User: The target is the HicB-like antitoxin of toxin-antitoxin system domain-containing protein from Candidatus Nomurabacteria, possibly just one domain of it.

Target sequence: MSKKHSKINQIFTVVFRGEPEGGFTVYAPELPGCISYGKTLKKAQSMIREAIAGYLEVYESQGKKSISTPDSFISTIDISRKEYA

Starting nanobody, numbered sequentially along the chain: QVQLVESGGGSVQAGGSLRLSCAASGTTSSIKGYGWFRQAPGKEREGVAALFAPRGITYYADSVKGRFTVSLDNAKNTVYLQMNSLKPEDTALYYCAATNRGYLLFGPELFYDYWGQGTQVTVSA

Advisor: All structures and binding effects discussed here are computed, not measured.

User: The first design is N100→D + F111→A, both in the binder's CDR3, where neither residue keeps in touch with the target. Is it harmful or helpful?

Advisor: Helpful, the predictions say, so both substitutions carry forward. Neither new residue makes a lasting contact either, which leaves the gain unexplained and the credit unassigned.

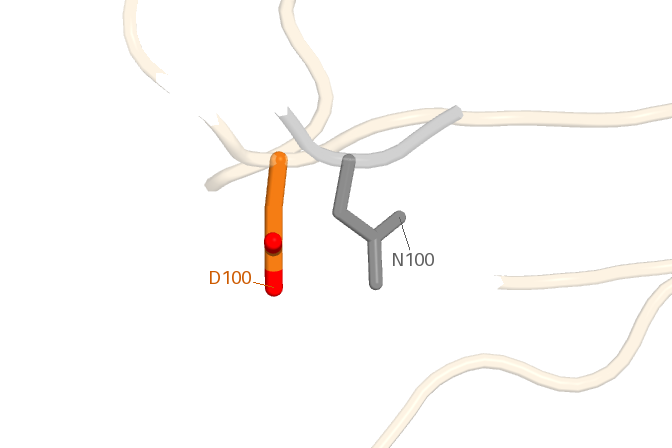
N100→D, with no target residue near enough to draw; close-ups show old side chains in gray, new ones in orange and target residues in blue. Throughout, dashed lines are the polar contacts of just the one model drawn; a bond that most other predictions lack is treated as absent in the text.

User: The binder's R55, in CDR2, lies against target E19 and T25, forms a salt bridge with E19 and sits close to target R17. Is R55→G predicted to be the better binder?

Advisor: Yes, far better, and it becomes the best design so far. Glycine only grazes E19 and T25. Removing a positive charge from beside R17 probably outweighs losing the salt bridge, and glycine's flexibility may also help the loop settle.

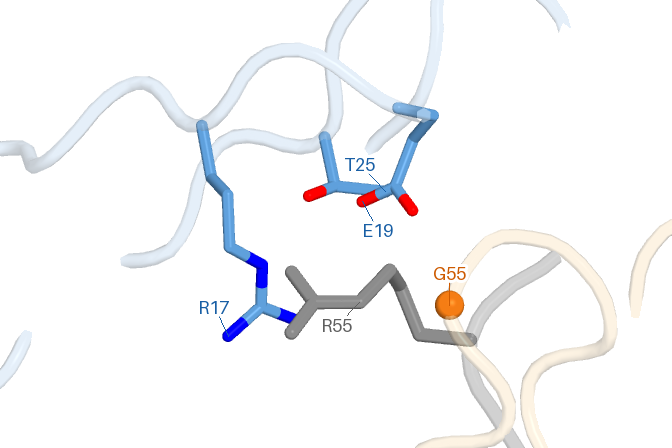
R55→G, with target R17, E19 and T25.

User: In CDR3, G102 makes a backbone-to-backbone hydrogen bond with target Y37, and Y103 rests on target S36, E50 and A51. Judge G102→S + Y103→H: does binding drop?

Advisor: Yes, predicted binding drops sharply. Serine keeps the bond and reaches target M47, and the binder's G55 gains a backbone hydrogen bond to target R17, but histidine loses E50. The smaller ring may cover the target's helix less well, though this pair cannot show which substitution is responsible.

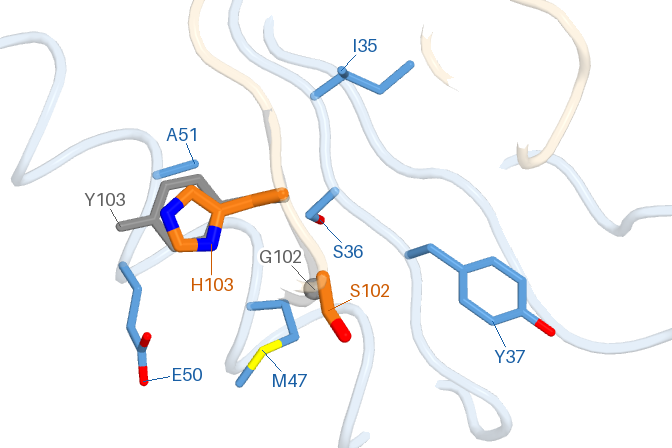
G102→S + Y103→H, with target I35, S36, Y37, M47, E50 and A51.

User: Y59, in CDR2, leans on target G33 and I35. Does Y59→K bind more tightly or more loosely than the best design so far?

Advisor: Much more loosely, by prediction, with no reliable placement on the target. A broad ring likely suits the exposed glycine and greasy isoleucine better than a flexible, charged chain does.

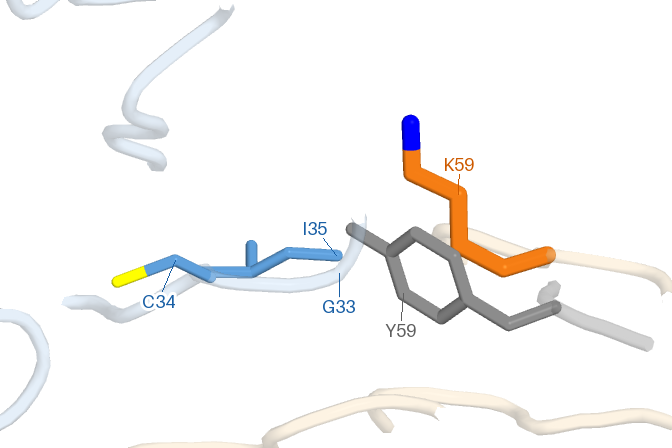
Y59→K, with target G33, C34 and I35.

User: Consider Y103→F + P108→N. The binder's Y103 touches target S36, E50 and A51, and P108, also in CDR3, touches target V58. Harmful or helpful?

Advisor: Harmful, in the model. Phenylalanine retains the tyrosine's contacts, while asparagine merely brushes target G54 and V58, and the binder's L110 loses V58. Poorer cover of that hydrophobic valine is a plausible cause, but the missing tyrosine hydroxyl could matter too.

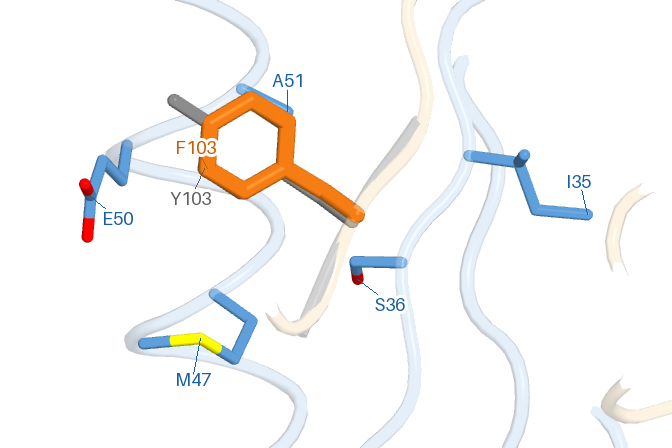
Y103→F, with target I35, S36, M47, E50 and A51.

User: Is Y103→K alone, replacing the ring over target S36, E50 and A51, predicted to be the better binder?

Advisor: No, it is predicted far worse, and the complex has no dependable arrangement. Lysine could in principle pair with E50, but this spot seems to need a broad ring more than a complementary charge.

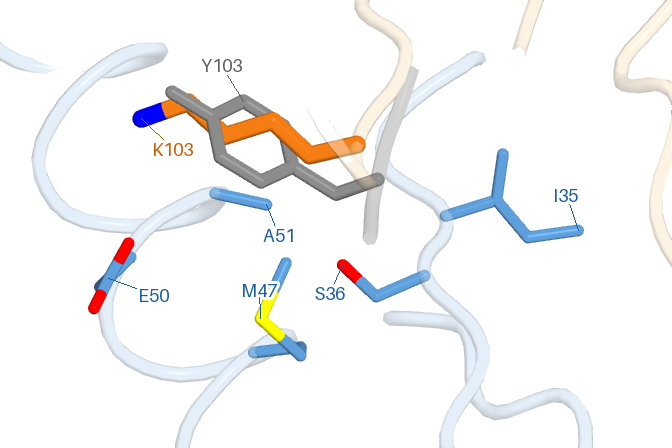
Y103→K, with target I35, S36, M47, E50 and A51.

User: Judge G102→S by itself, at the residue whose backbone bonds to target Y37: does binding drop?

Advisor: No, predicted binding holds steady, and glycine stays. Serine preserves the bond and adds contact with target M47, to no clear benefit. Since serine is tolerated, histidine at binder position 103 is the likelier cause of the earlier pair's large loss.

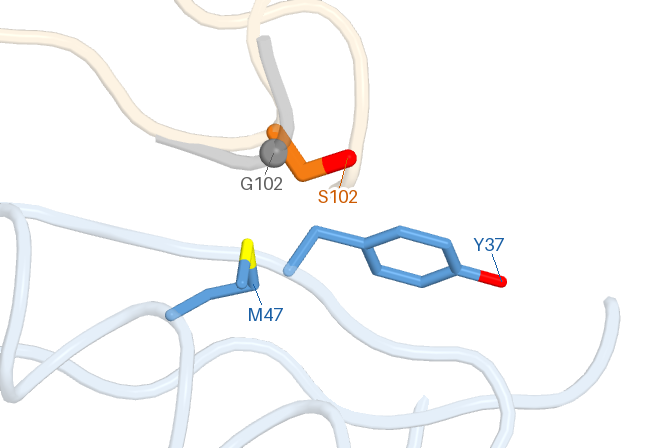
G102→S, with target Y37 and M47.

User: In CDR2, G55 skims target E19 and T25, and Y59 covers target G33 and I35. Does G55→L + Y59→R bind more tightly or more loosely?

Advisor: Far more loosely, as computed, and no trustworthy bound structure emerges. Arginine may repeat lysine's problem at position 59, so this says little about leucine, although it might crowd the target's strands.

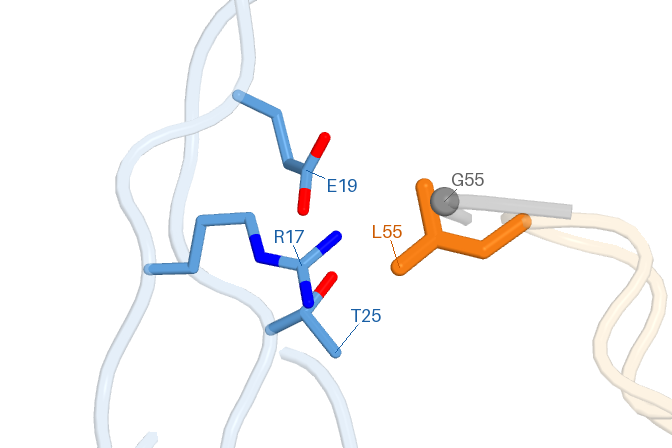
G55→L, with target R17, E19 and T25.

User: The binder's F52, in CDR2, lies across the target strand at I35, S36 and Y37. Is F52→Y harmful or helpful?

Advisor: Very harmful, the predictions suggest, leaving the binder's placement uncertain. Tyrosine adds only a hydroxyl, so the ring probably occupies a snug space with no room or hydrogen-bond partner for a polar tip.

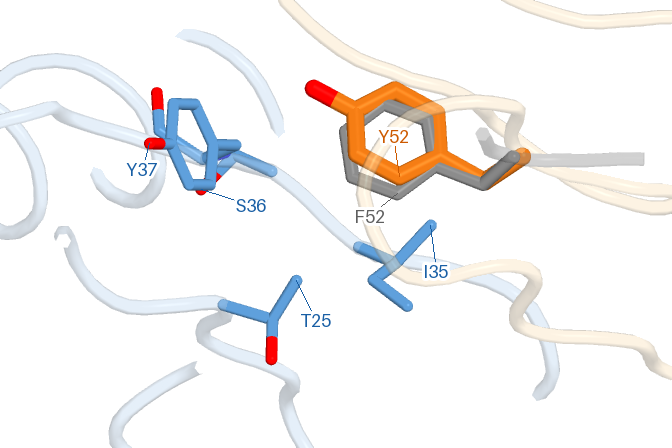
F52→Y, with target T25, I35, S36 and Y37.

User: In CDR3, P108 touches target V58, while A111 has no lasting contact. Is P108→K + A111→F predicted to be the better binder?

Advisor: Yes, predicted better, and it becomes the best design so far. Lysine lies along target Y55 and V58, and the restored phenylalanine now meets target G54 and V58, although the binder's L110 loses V58. Lysine's long hydrocarbon stem and the ring may together cover this helix more fully. Neither earns the credit alone, and phenylalanine had no such contacts in the starting design, so its surroundings seem to matter.

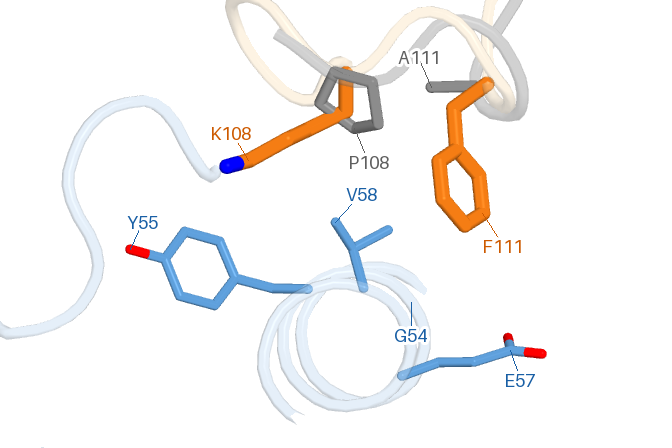
P108→K + A111→F, with target G54, Y55, E57 and V58.

User: In CDR3, L104 and F106 touch target I35 and G33 respectively, each also forming a backbone-to-backbone hydrogen bond with its partner. Judge L104→E + F106→I: does binding drop?

Advisor: Yes, steeply, according to the predictions. The backbone bonds survive and isoleucine still meets G33, but glutamate gives up the packing against I35. The binder's Y59 also loses target G33 and I35, and K108 loses target V58. A charge beside hydrophobic I35 may unsettle the interface, though losing the ring at 106 could contribute.

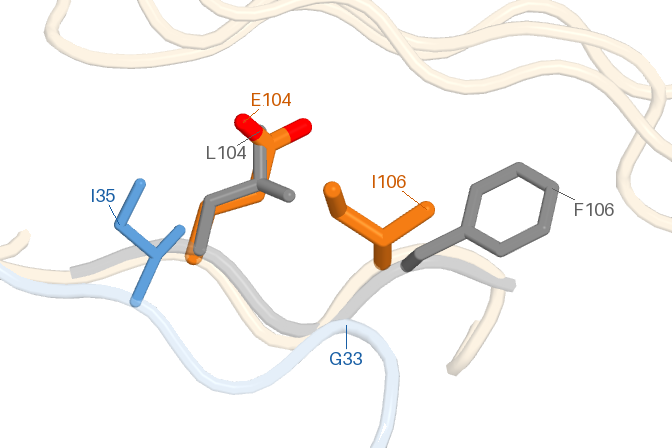
L104→E + F106→I, with target G33 and I35.

User: L104→A trims the binder leucine that both touches and hydrogen-bonds to target I35. Does it bind more tightly or more loosely than the best design so far?

Advisor: The modelled binding is much looser, with no convincing docked position. Alanine can make the same backbone bond, so leucine's hydrophobic bulk appears important in its own right.

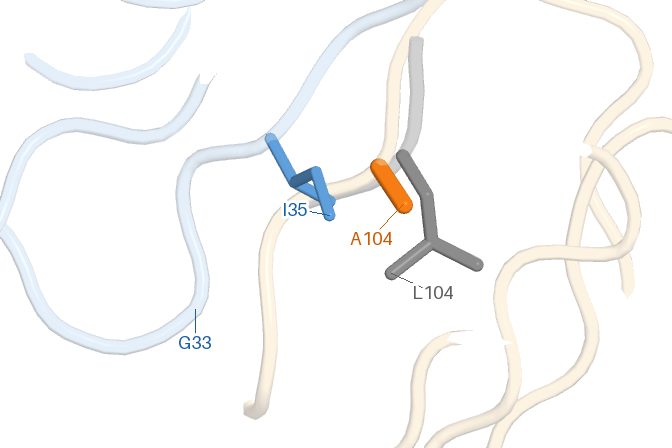
L104→A, with target G33 and I35.

User: The binder's Y59 sits on target G33 and I35, and L105, in CDR3, nestles among target C34, A51, G54 and Y55. Is Y59→E + L105→Y harmful or helpful?

Advisor: Severely harmful, by prediction, and the bound arrangement is unresolved. Either substitution could be responsible: glutamate again trades the ring at 59 for a charge, and tyrosine may be too large for the hollow between the target's strand and helix.

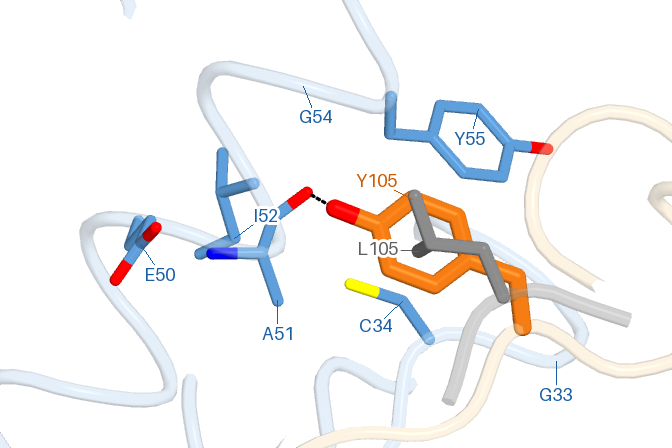
L105→Y, with target G33, C34, E50, A51, I52, G54 and Y55.

User: Is L104→G + L105→F predicted to be the better binder? It replaces the leucine on target I35 and the one among target C34, A51, G54 and Y55.

Advisor: No, predicted far worse, again without a reliable complex. Glycine removes even more than alanine does at 104, which might account for the whole loss. Whether phenylalanine fits at 105 remains open.

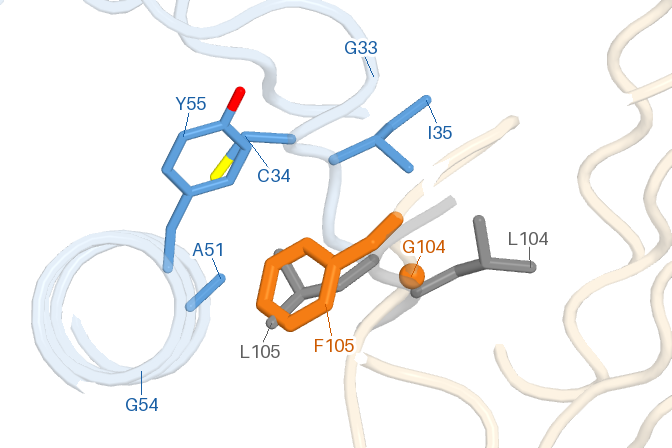
L104→G + L105→F, with target G33, C34, I35, A51, G54 and Y55.

User: The binder's A53, in CDR2, has no persistent contact with the target. Judge A53→L: does binding drop?

Advisor: No, computed binding is about the same, and alanine is retained. Leucine also stays clear of the target, so its extra hydrophobic surface presumably has nothing to work on.

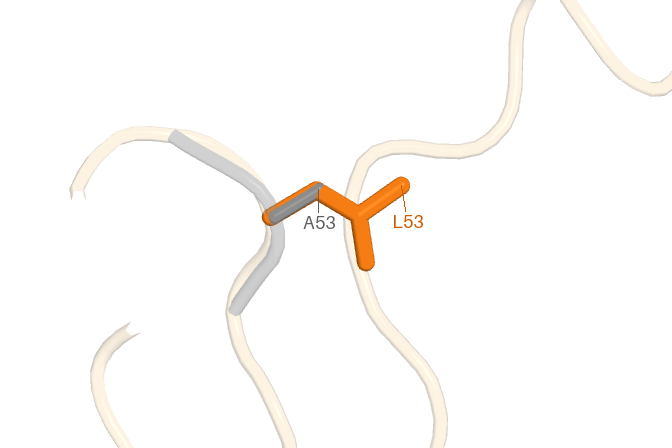
A53→L, with no target residue near enough to draw.

User: L105→R replaces just the binder leucine surrounded by target C34, A51, G54 and Y55. Does it bind more tightly or more loosely?

Advisor: Far more loosely, in the predictions, which cannot place it with confidence. The hollow is largely nonpolar, and burying a long, charged side chain there is probably costly.

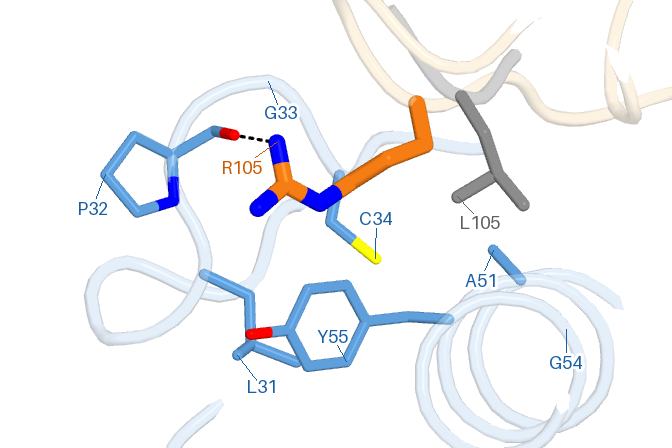
L105→R, with target L31, P32, G33, C34, A51, G54 and Y55.

User: Which design is best overall, and what does this target want from a binder?

Advisor: The best differs from the start by R55→G + N100→D + P108→K, with F111 back in place. It is predicted to bind far better than the starting nanobody, through a confidently modelled interface.

Final sequence: QVQLVESGGGSVQAGGSLRLSCAASGTTSSIKGYGWFRQAPGKEREGVAALFAPGGITYYADSVKGRFTVSLDNAKNTVYLQMNSLKPEDTALYYCAATDRGYLLFGKELFYDYWGQGTQVTVSA

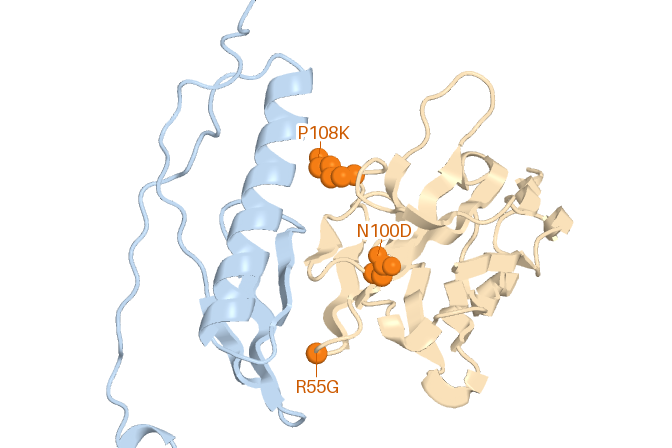
The whole final complex, with the target in pale blue, the binder in pale orange and side chains that differ from the start as orange spheres.

The predictions favor a CDR3 that runs along the target like an extra strand, with the backbones of binder G102, L104 and F106 bonding to target Y37, I35 and G33. Around that pairing they favor hydrophobic cover: L104 on target I35, L105 in the hollow by target C34, A51, G54 and Y55, and the ring of Y103 over target S36, E50 and A51. Binder K108 and F111 are favored as a pair around target V58.

In CDR2, they favor phenylalanine at 52 and tyrosine at 59, joined by binder I57 on target I35 and binder P54 on target Y37. Glycine is preferred to arginine at binder position 55, near target R17.

They argue against charges at binder positions 59, 103 and 105, and probably 104, against shrinking L104, and against adding a hydroxyl to F52. Serine at 102 and leucine at 53 are tolerated but bring no predicted gain.